Engineer: A tyrosine on a helix of our target, a HypC/HybG/HupF family hydrogenase formation chaperone from Thermodesulfobacteriaceae, meets both chains of this antibody Fv.

The target is: MCLAYPYQILEITGPFTAKATVDGVSKEIYISLIGEPLRPGDWVLVHVDFAIQKIDEKTALETLKAYYEIFSKQYI

The starting binder is: VH: QVQLVQSGAEVKKPGASVKVSCKAFGYTFTSYNIHWVRQAPGQGLEWVGWIDPKFGNTNYAQKFQGRVTMTRDTSISTAYMELSRLRSDDTAVYYCARLGRNKPGHVIWGQGTMVTVSS VL: DIQMTQSPSSVSASVGDRVTIACRASESTYSMVNWYQQRPGKAPQLLIYATDILHSGVPSRFSGSGSGTDFTLTINSLQPEDFATYYCQQYRSLLWTFGGGTKLEIK

Structure prediction before any mutation:
């Protein structure tokens, strides 16, 4: 079971694809499941390689902080 | 062992260009952005920009727009930063750095490259 | 661009002292702030990320706190090896910015 992870849109590369980035990692994702226009700077939750939900920046960054806290405890 | 190894020190005259290399070891080069940060003698850290080695996308600090070019060669896992129209105040140590995959705190720094710009 | 204003620019302290370094962002960073330690002649090293999360291997005498625009790094019981310069850095935006640095001198 893979967790959905926040990514920020860098560039729309086609009608169904975008480059997205988070934590210094970039990848191409499929955006066909999002029922509204996306622009550079928008945040999405990504599962596998699909954007599954558009989210606001506050939610995205709070979600990242929560993941960082969880991950840091697994190393202690 | 994960590390970034940079090219050696450079001495340049004003008006010239410099190209610093940063070779990645021990991880998949295309999976992480490479940042460039410089530090003039006795001064603080100054972010120059980053490159996405997979796609070649870049972001540059506004101060360096028009003078900096970041590139990479994925076949040899190497990132490059070229700074043109050098001035004496470009004298600095130039670092490359990698951000961690799941945490920004997994930054790995290169050893730095001293670039001296003098008449 | 998000500006990071760091203070003080330098501080002198004795071994065992508690030292606090401040950093203020020009706009909210949503906790996306790192702290680095740089020893003379070395590349910077990460101490704290996301405001208050200690990087693996960093001594517990280091701590971070803050929210929104105001952040602090605290060193409890200063040790001789803590002689270094400290930098805050925001990464909320795709364009990083660093604070001006705080040079910590051990008396």
């Amino acid at each position: 079971m893979c967790l959905a992870y926040p990514y920020q849109i860098l560039e729309i590369t086609g009608p169904f694809t975008a480059k997205a980035t988070v934590d210094g990692v970039s990848k191409e994702i499929y955006i066909s499941l999002i029922g509204e226009p996306l622009r550079p700077g928008d945040w999405v939750l990504v599962h596998v390689d699909f954007a599954i939900q558009k989210i606001d920046e506050k939610t995205a960054l709070e979600t990242l902080k929560a993941y960082y806290e969880i991950f840091s405890k697994q190393y202690i | 062992q994960v590390q970034l190894v940079q090219s050696g020190a450079e001495v340049k005259k004003p008006g010239a260009s410099v190209k610093v290399s940063c070779k990645a070891f021990g991880y998949t080069f295309t999976s992480y952005n490479i940042h460039w940060v410089r530090q003039a003698p006795g001064q603080g850290l100054e972010w120059v920009g980053w490159i996405d080695p997979k796609f070649g996308n870049t972001n540059y600090a506004q101060k360096f727009q028009g003078r900096v070019t970041m590139t990479r060669d994925t076949s040899i896992s190497t990132a490059y930063m070229e700074l043109s129209r050098l001035r004496s105040d470009d004298t600095a140590v130039y670092y490359c750095a990698r951000l961690g995959r799941n945490k920004p705190g997994h930054v790995i720094w290169g050893q730095g490259t001293m670039v001296t710009v003098s008449s | 661009d998000i500006q990071m204003t760091q203070s003080p620019s330098s501080v002198s302290a004795s071994v065992g002292d508690r030292v606090t370094i401040a950093c203020r962002a020009s706009e909210s960073t949503y906790s996306m702030v790192n702290w680095y330690q740089q020893r003379p002649g070395k590349a910077p090293q990460l101490l704290i990320y996301a405001t208050d999360i200690l990087h693996s291997g960093v001594p517990s005498r280091f701590s971070g706190s803050g929210s929104g625009t105001d952040f602090t790094l605290t060193i409890n019981s200063l040790q001789p090896e803590d002689f270094a310069t400290y930098y805050c850095q925001q990464y909320r935006s795709l364009l990083w910015t660093f604070g001006g640095g705080t040079k910590l001198e051990i008396k």

How should I read the comparisons?

Analyst: Structures and outcomes alike are computed, with no affinity measurements behind them. Each round edits the template, the best design so far. Binder residues are marked heavy or light, and numbering is sequential along each chain.

Engineer: What does L to G at heavy position 99 do? This CDR-H3 leucine rests against target D23 and G24.

Analyst: It is predicted to impair binding severely. No reliable pose emerges, so lost packing or a looser loop in this template is only a guess.

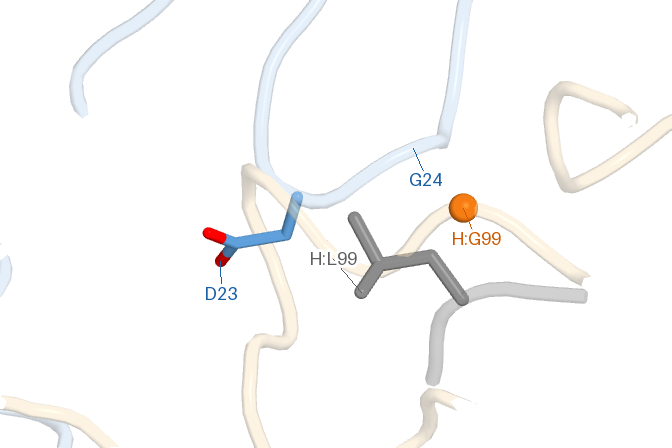
Heavy L to G at position 99 is overlaid on the earlier pose near target D23 and G24, with the old side chain gray, the new residue orange and the target blue. Only one of the repeated predictions is pictured each time, with dashes for its possible hydrogen bonds; the text counts only contacts that most of the models share.

Engineer: Take D to L at heavy position 52, with A to K at light position 50. The aspartate hydrogen-bonds to target S26; the alanine touches target K65 and Y68, its backbone bonding to K65.

Analyst: The pair is far inferior by the score and has no dependable pose. Lysine may repel target K65, but either edit could be responsible.

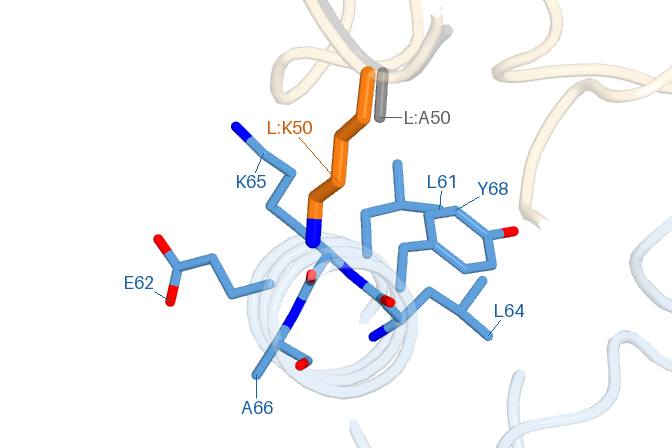
Light A to K at position 50 is overlaid on the earlier pose beside target K65 and Y68.

Engineer: And F to E at heavy position 55, with L to Y at heavy position 99? The phenylalanine lies against target K19 and K27, the leucine against D23 and G24.

Analyst: That is computed to be strongly unfavorable. Placement is uncertain, so contacts cannot explain it.

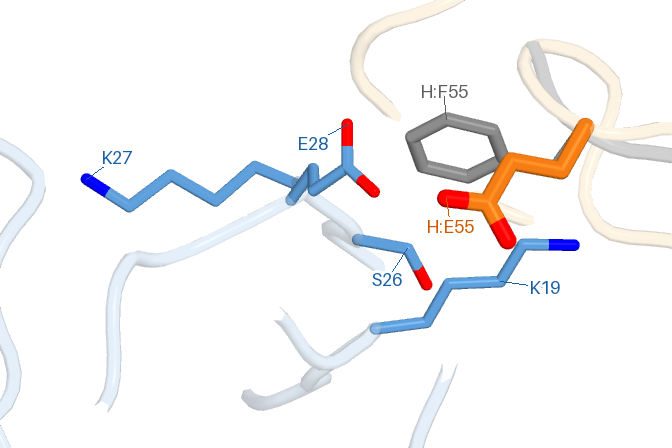
Heavy F to E at position 55 is overlaid on the earlier pose near target K19 and K27.

Engineer: How about I to M at light position 53 and R to K at light position 92? The isoleucine contacts target K65, Y68 and E69; the arginine touches target L61 and salt-bridges E57.

Analyst: Predicted binding suffers badly, and no convincing pose remains. Both edits preserve chemical class, so shape may matter at one or both positions.

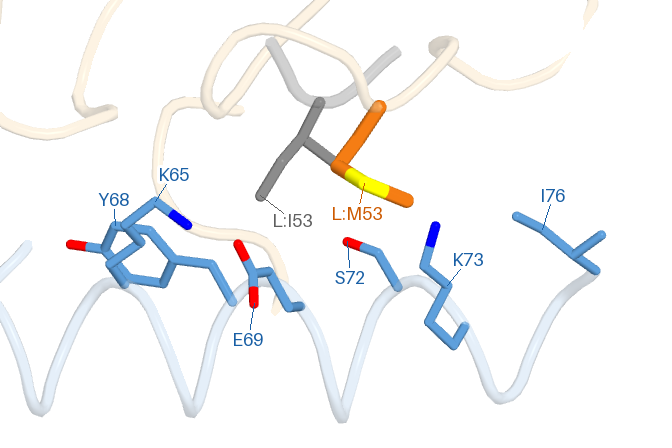
Light I to M at position 53 appears with target K65, Y68 and E69.

Engineer: This round has R to L at heavy position 101 and L to T at light position 94. The arginine grazes target D23 and V25; the leucine sits against target L10.

Analyst: The modelled interface deteriorates. Heavy L101 makes a backbone hydrogen bond with target D23, while light T94 only brushes target Q8. Lost hydrophobic contact may contribute.

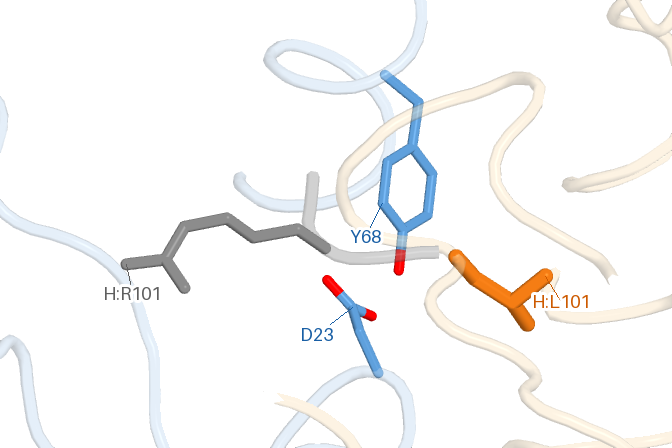
Heavy R to L at position 101 appears near target D23 and Y68, with the old binder overlaid on the new pose.

Engineer: What about D to Y at heavy position 52, the CDR-H2 hydrogen-bond partner of target S26?

Analyst: It is inferior by the score, so the start remains the template. Tyrosine leans on target S26, and heavy N33 gains a bond there. But heavy F55 loses target K27 and heavy N57 its bond to target K19, suggesting crowding.

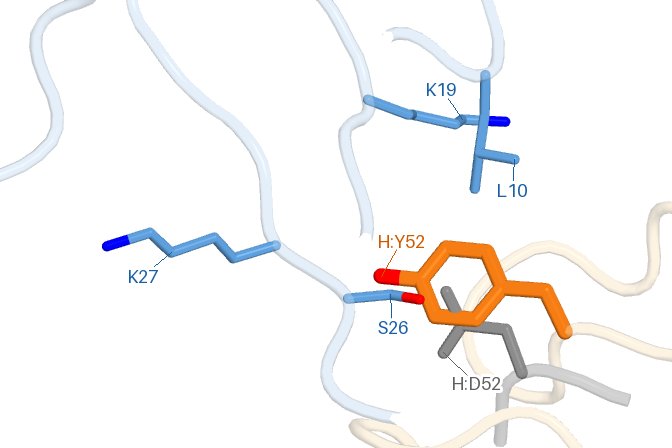
Heavy D to Y at position 52 is shown with target K19, S26 and K27.

Engineer: And D to T at heavy position 52, replacing that same partner of target S26?

Analyst: This is predicted to improve binding and becomes the template. Threonine nestles against target S26, while heavy N33 gains hydrogen bonds to target T21 and S26. A small neutral side chain probably fits without displacing its neighbors.

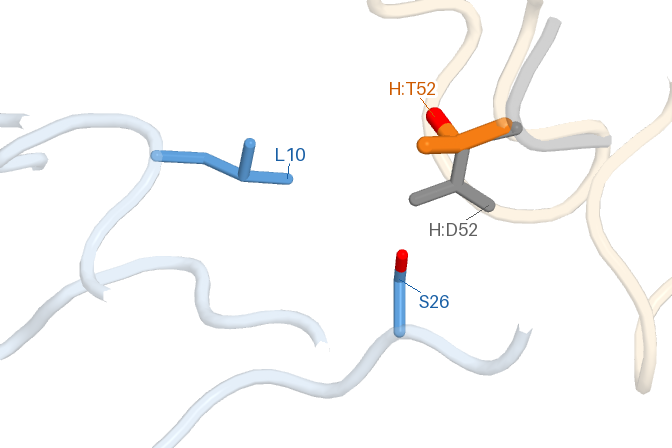
Heavy D to T at position 52 is shown with target L10 and S26.

Engineer: Does H to L at heavy position 106 matter? The histidine has no lasting target contact.

Analyst: It is about level by the score, and the template stands. Leucine also stays clear of the target, though light M32 loses contact with target Y68.

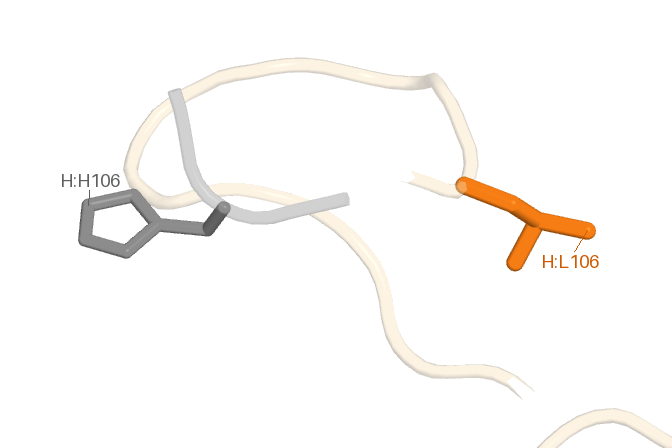
Heavy H to L at position 106 is shown with the old binder overlaid on the new pose.

Engineer: What about Y to S at light position 91, in CDR-L3, also without steady target contact?

Analyst: The variant is superior by the score and is carried forward. Serine makes no steady contact either, so the contacts leave the gain unexplained.

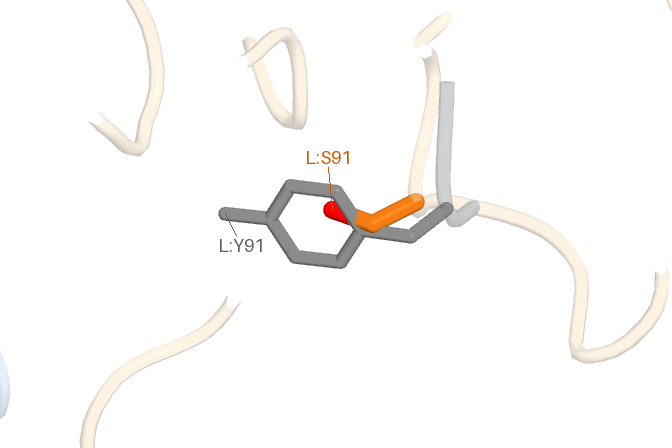
Light Y to S at position 91 is shown with no target residue nearby.

Engineer: Next is N to P at heavy position 102, where asparagine rests on target F71.

Analyst: Predicted binding is essentially unchanged, so the template keeps asparagine. Proline just skims target Y75, suggesting the F71 contact is dispensable.

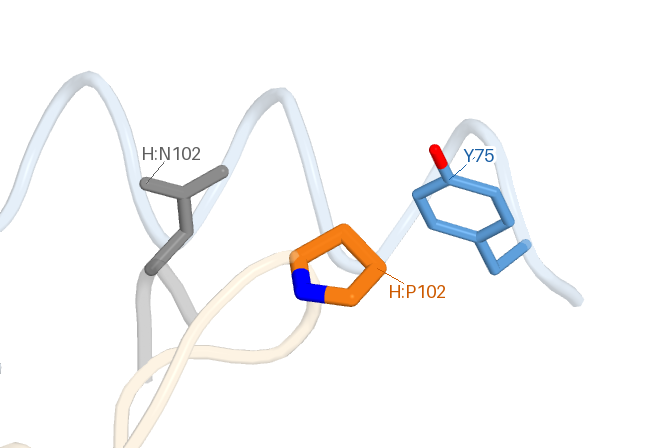
Heavy N to P at position 102 appears near target Y75, with the old binder overlaid on the new pose.

Engineer: How does M to L at light position 32 fare? This CDR-L1 methionine spans target L61, K65 and Y68.

Analyst: The modelled interface deteriorates sharply. Leucine keeps L61 and Y68 but misses K65. Light Y49 also loses its packing against target Y68, as does light R92 against target E57. Methionine's flexible, unbranched reach probably suits this helix.

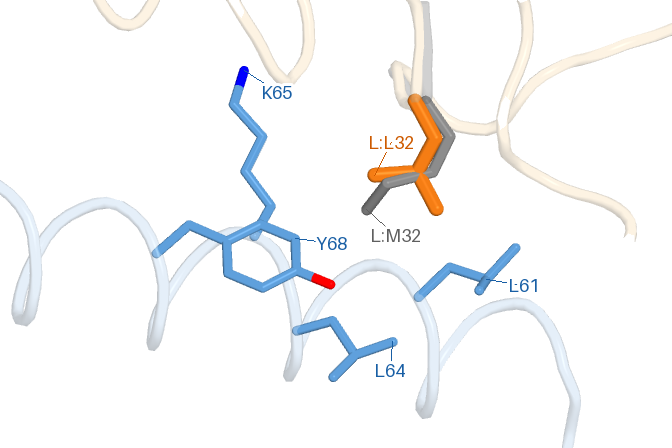
Light M to L at position 32 is shown with target L61, K65 and Y68.

Engineer: Consider M to Y at light position 32, on that same patch, with R to H at light position 92, which touches target L61 and pairs with E57.

Analyst: Together they are computed to be highly unfavorable. Tyrosine hydrogen-bonds to target Y68 but misses K65; histidine hydrogen-bonds to target E57 but leaves L61. The new bonds apparently cannot replace the lost packing and salt bridge.

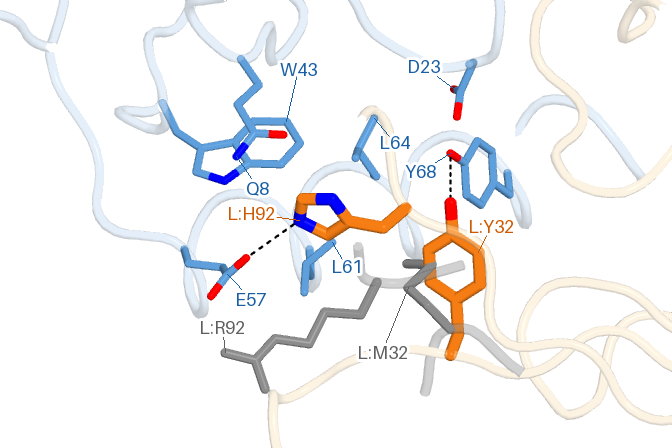
Light M to Y at position 32 and R to H at position 92 appear with target E57, L61 and Y68.

Engineer: What of D to R at light position 52? This CDR-L2 aspartate salt-bridges target K65 but sits near negatively charged E69.

Analyst: It is far inferior by the score. Arginine pairs with target E69, but light A50 loses its backbone bond and packing with target K65. Although light S31 picks up a bond to K65, the original hold on that lysine seems more valuable.

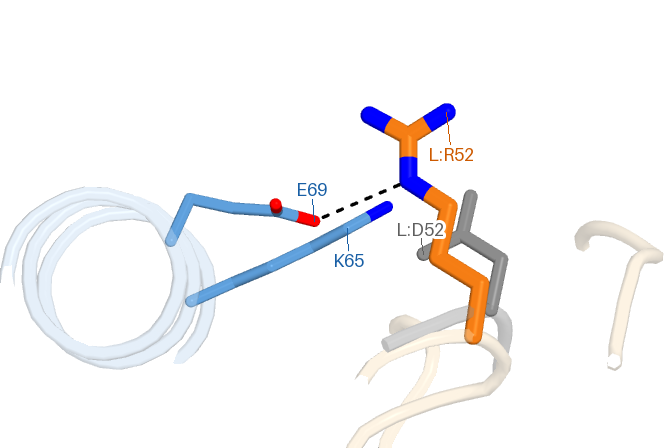
Light D to R at position 52 is shown with target K65 and E69.

Engineer: Now combine L to G at heavy position 99 with H to L at heavy position 106. The old leucine contacts target D23 and G24; the histidine touches nothing on the target steadily.

Analyst: The modelled interface improves, and both edits enter the template. Glycine scarcely reaches target G24, but heavy G100 gains a backbone bond to it, heavy N33 meets target V25, and heavy W50 meets target T21. Perhaps the loop settles closer. Neither edit helps alone on earlier templates, so the pairing or the intervening edits may matter.

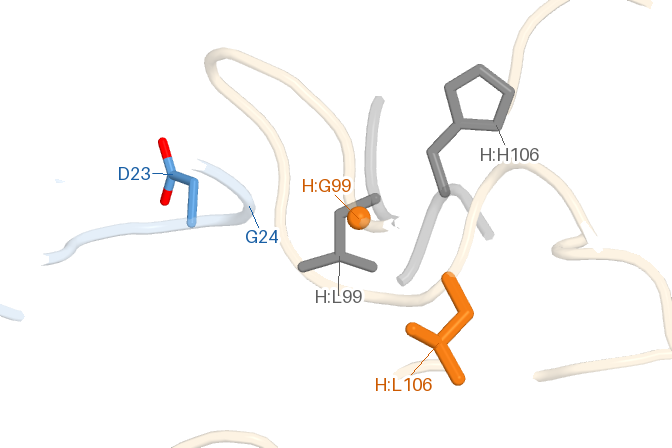
Heavy L to G at position 99 and H to L at position 106 appear with target D23 and G24.

Engineer: And Y to V at heavy position 32, with M to W at light position 32? The tyrosine covers target V25, the methionine target L61, K65 and Y68.

Analyst: They are predicted to impair binding greatly. Valine merely grazes target G24, and heavy G100 loses its backbone bond. Tryptophan adds target L64 but misses K65, as leucine and tyrosine do. Either edit could account for the drop.

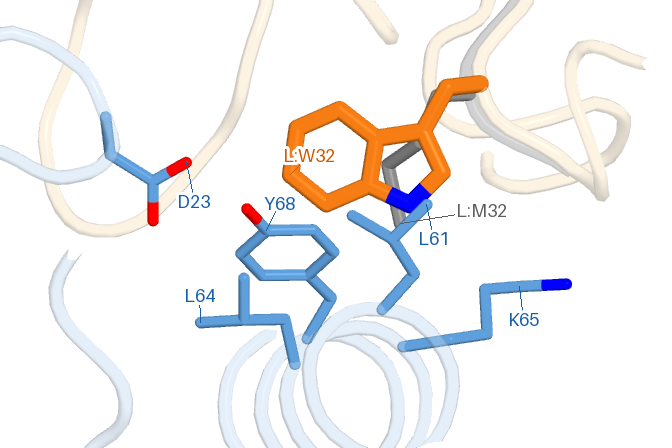
Light M to W at position 32 is shown with target L61, L64, K65 and Y68.

Engineer: What about Y to F at light position 30, which lies against target K58 and L61?

Analyst: The score hardly moves, and the template stays. Phenylalanine keeps those contacts, so the hydroxyl seems unnecessary.

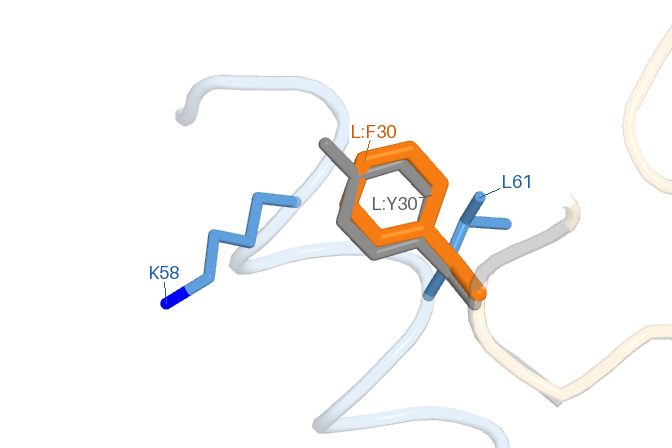
Light Y to F at position 30 is shown with target K58 and L61.

Engineer: Which design leads overall?

Analyst: The one carrying heavy T52, G99 and L106 with light S91. It is far superior to the start by the score, with a confidently predicted interface.

Its sequence is: VH: QVQLVQSGAEVKKPGASVKVSCKAFGYTFTSYNIHWVRQAPGQGLEWVGWITPKFGNTNYAQKFQGRVTMTRDTSISTAYMELSRLRSDDTAVYYCARGGRNKPGLVIWGQGTMVTVSS VL: DIQMTQSPSSVSASVGDRVTIACRASESTYSMVNWYQQRPGKAPQLLIYATDILHSGVPSRFSGSGSGTDFTLTINSLQPEDFATYYCQQSRSLLWTFGGGTKLEIK

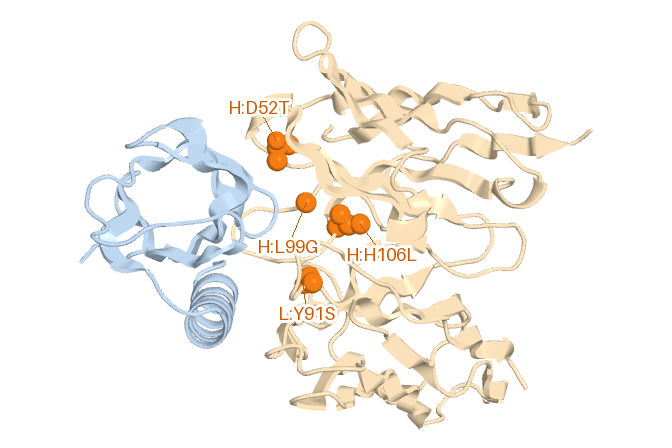
The whole final complex shows the target in pale blue, the binder in pale orange and side chains differing from the start as orange spheres.

Engineer: What does this target want from a binder?

Analyst: Along the target helix, the predictions favor flexible methionine at light 32 and aspartate at light 52, both engaging target K65, with either tyrosine or phenylalanine at light 30. Light A50, I53 and R92 look worth keeping, though that evidence comes from paired edits.

Around target T21 to S26, they favor small, neutral threonine at heavy 52 and hydrogen bonds from heavy N33 and the heavy G100 backbone. Glycine at heavy 99 is favorable only in the design that also has heavy L106, heavy T52 and light S91. They disfavor a bulky ring at heavy 52, arginine at light 52, and replacements at light 32 that give up target K65.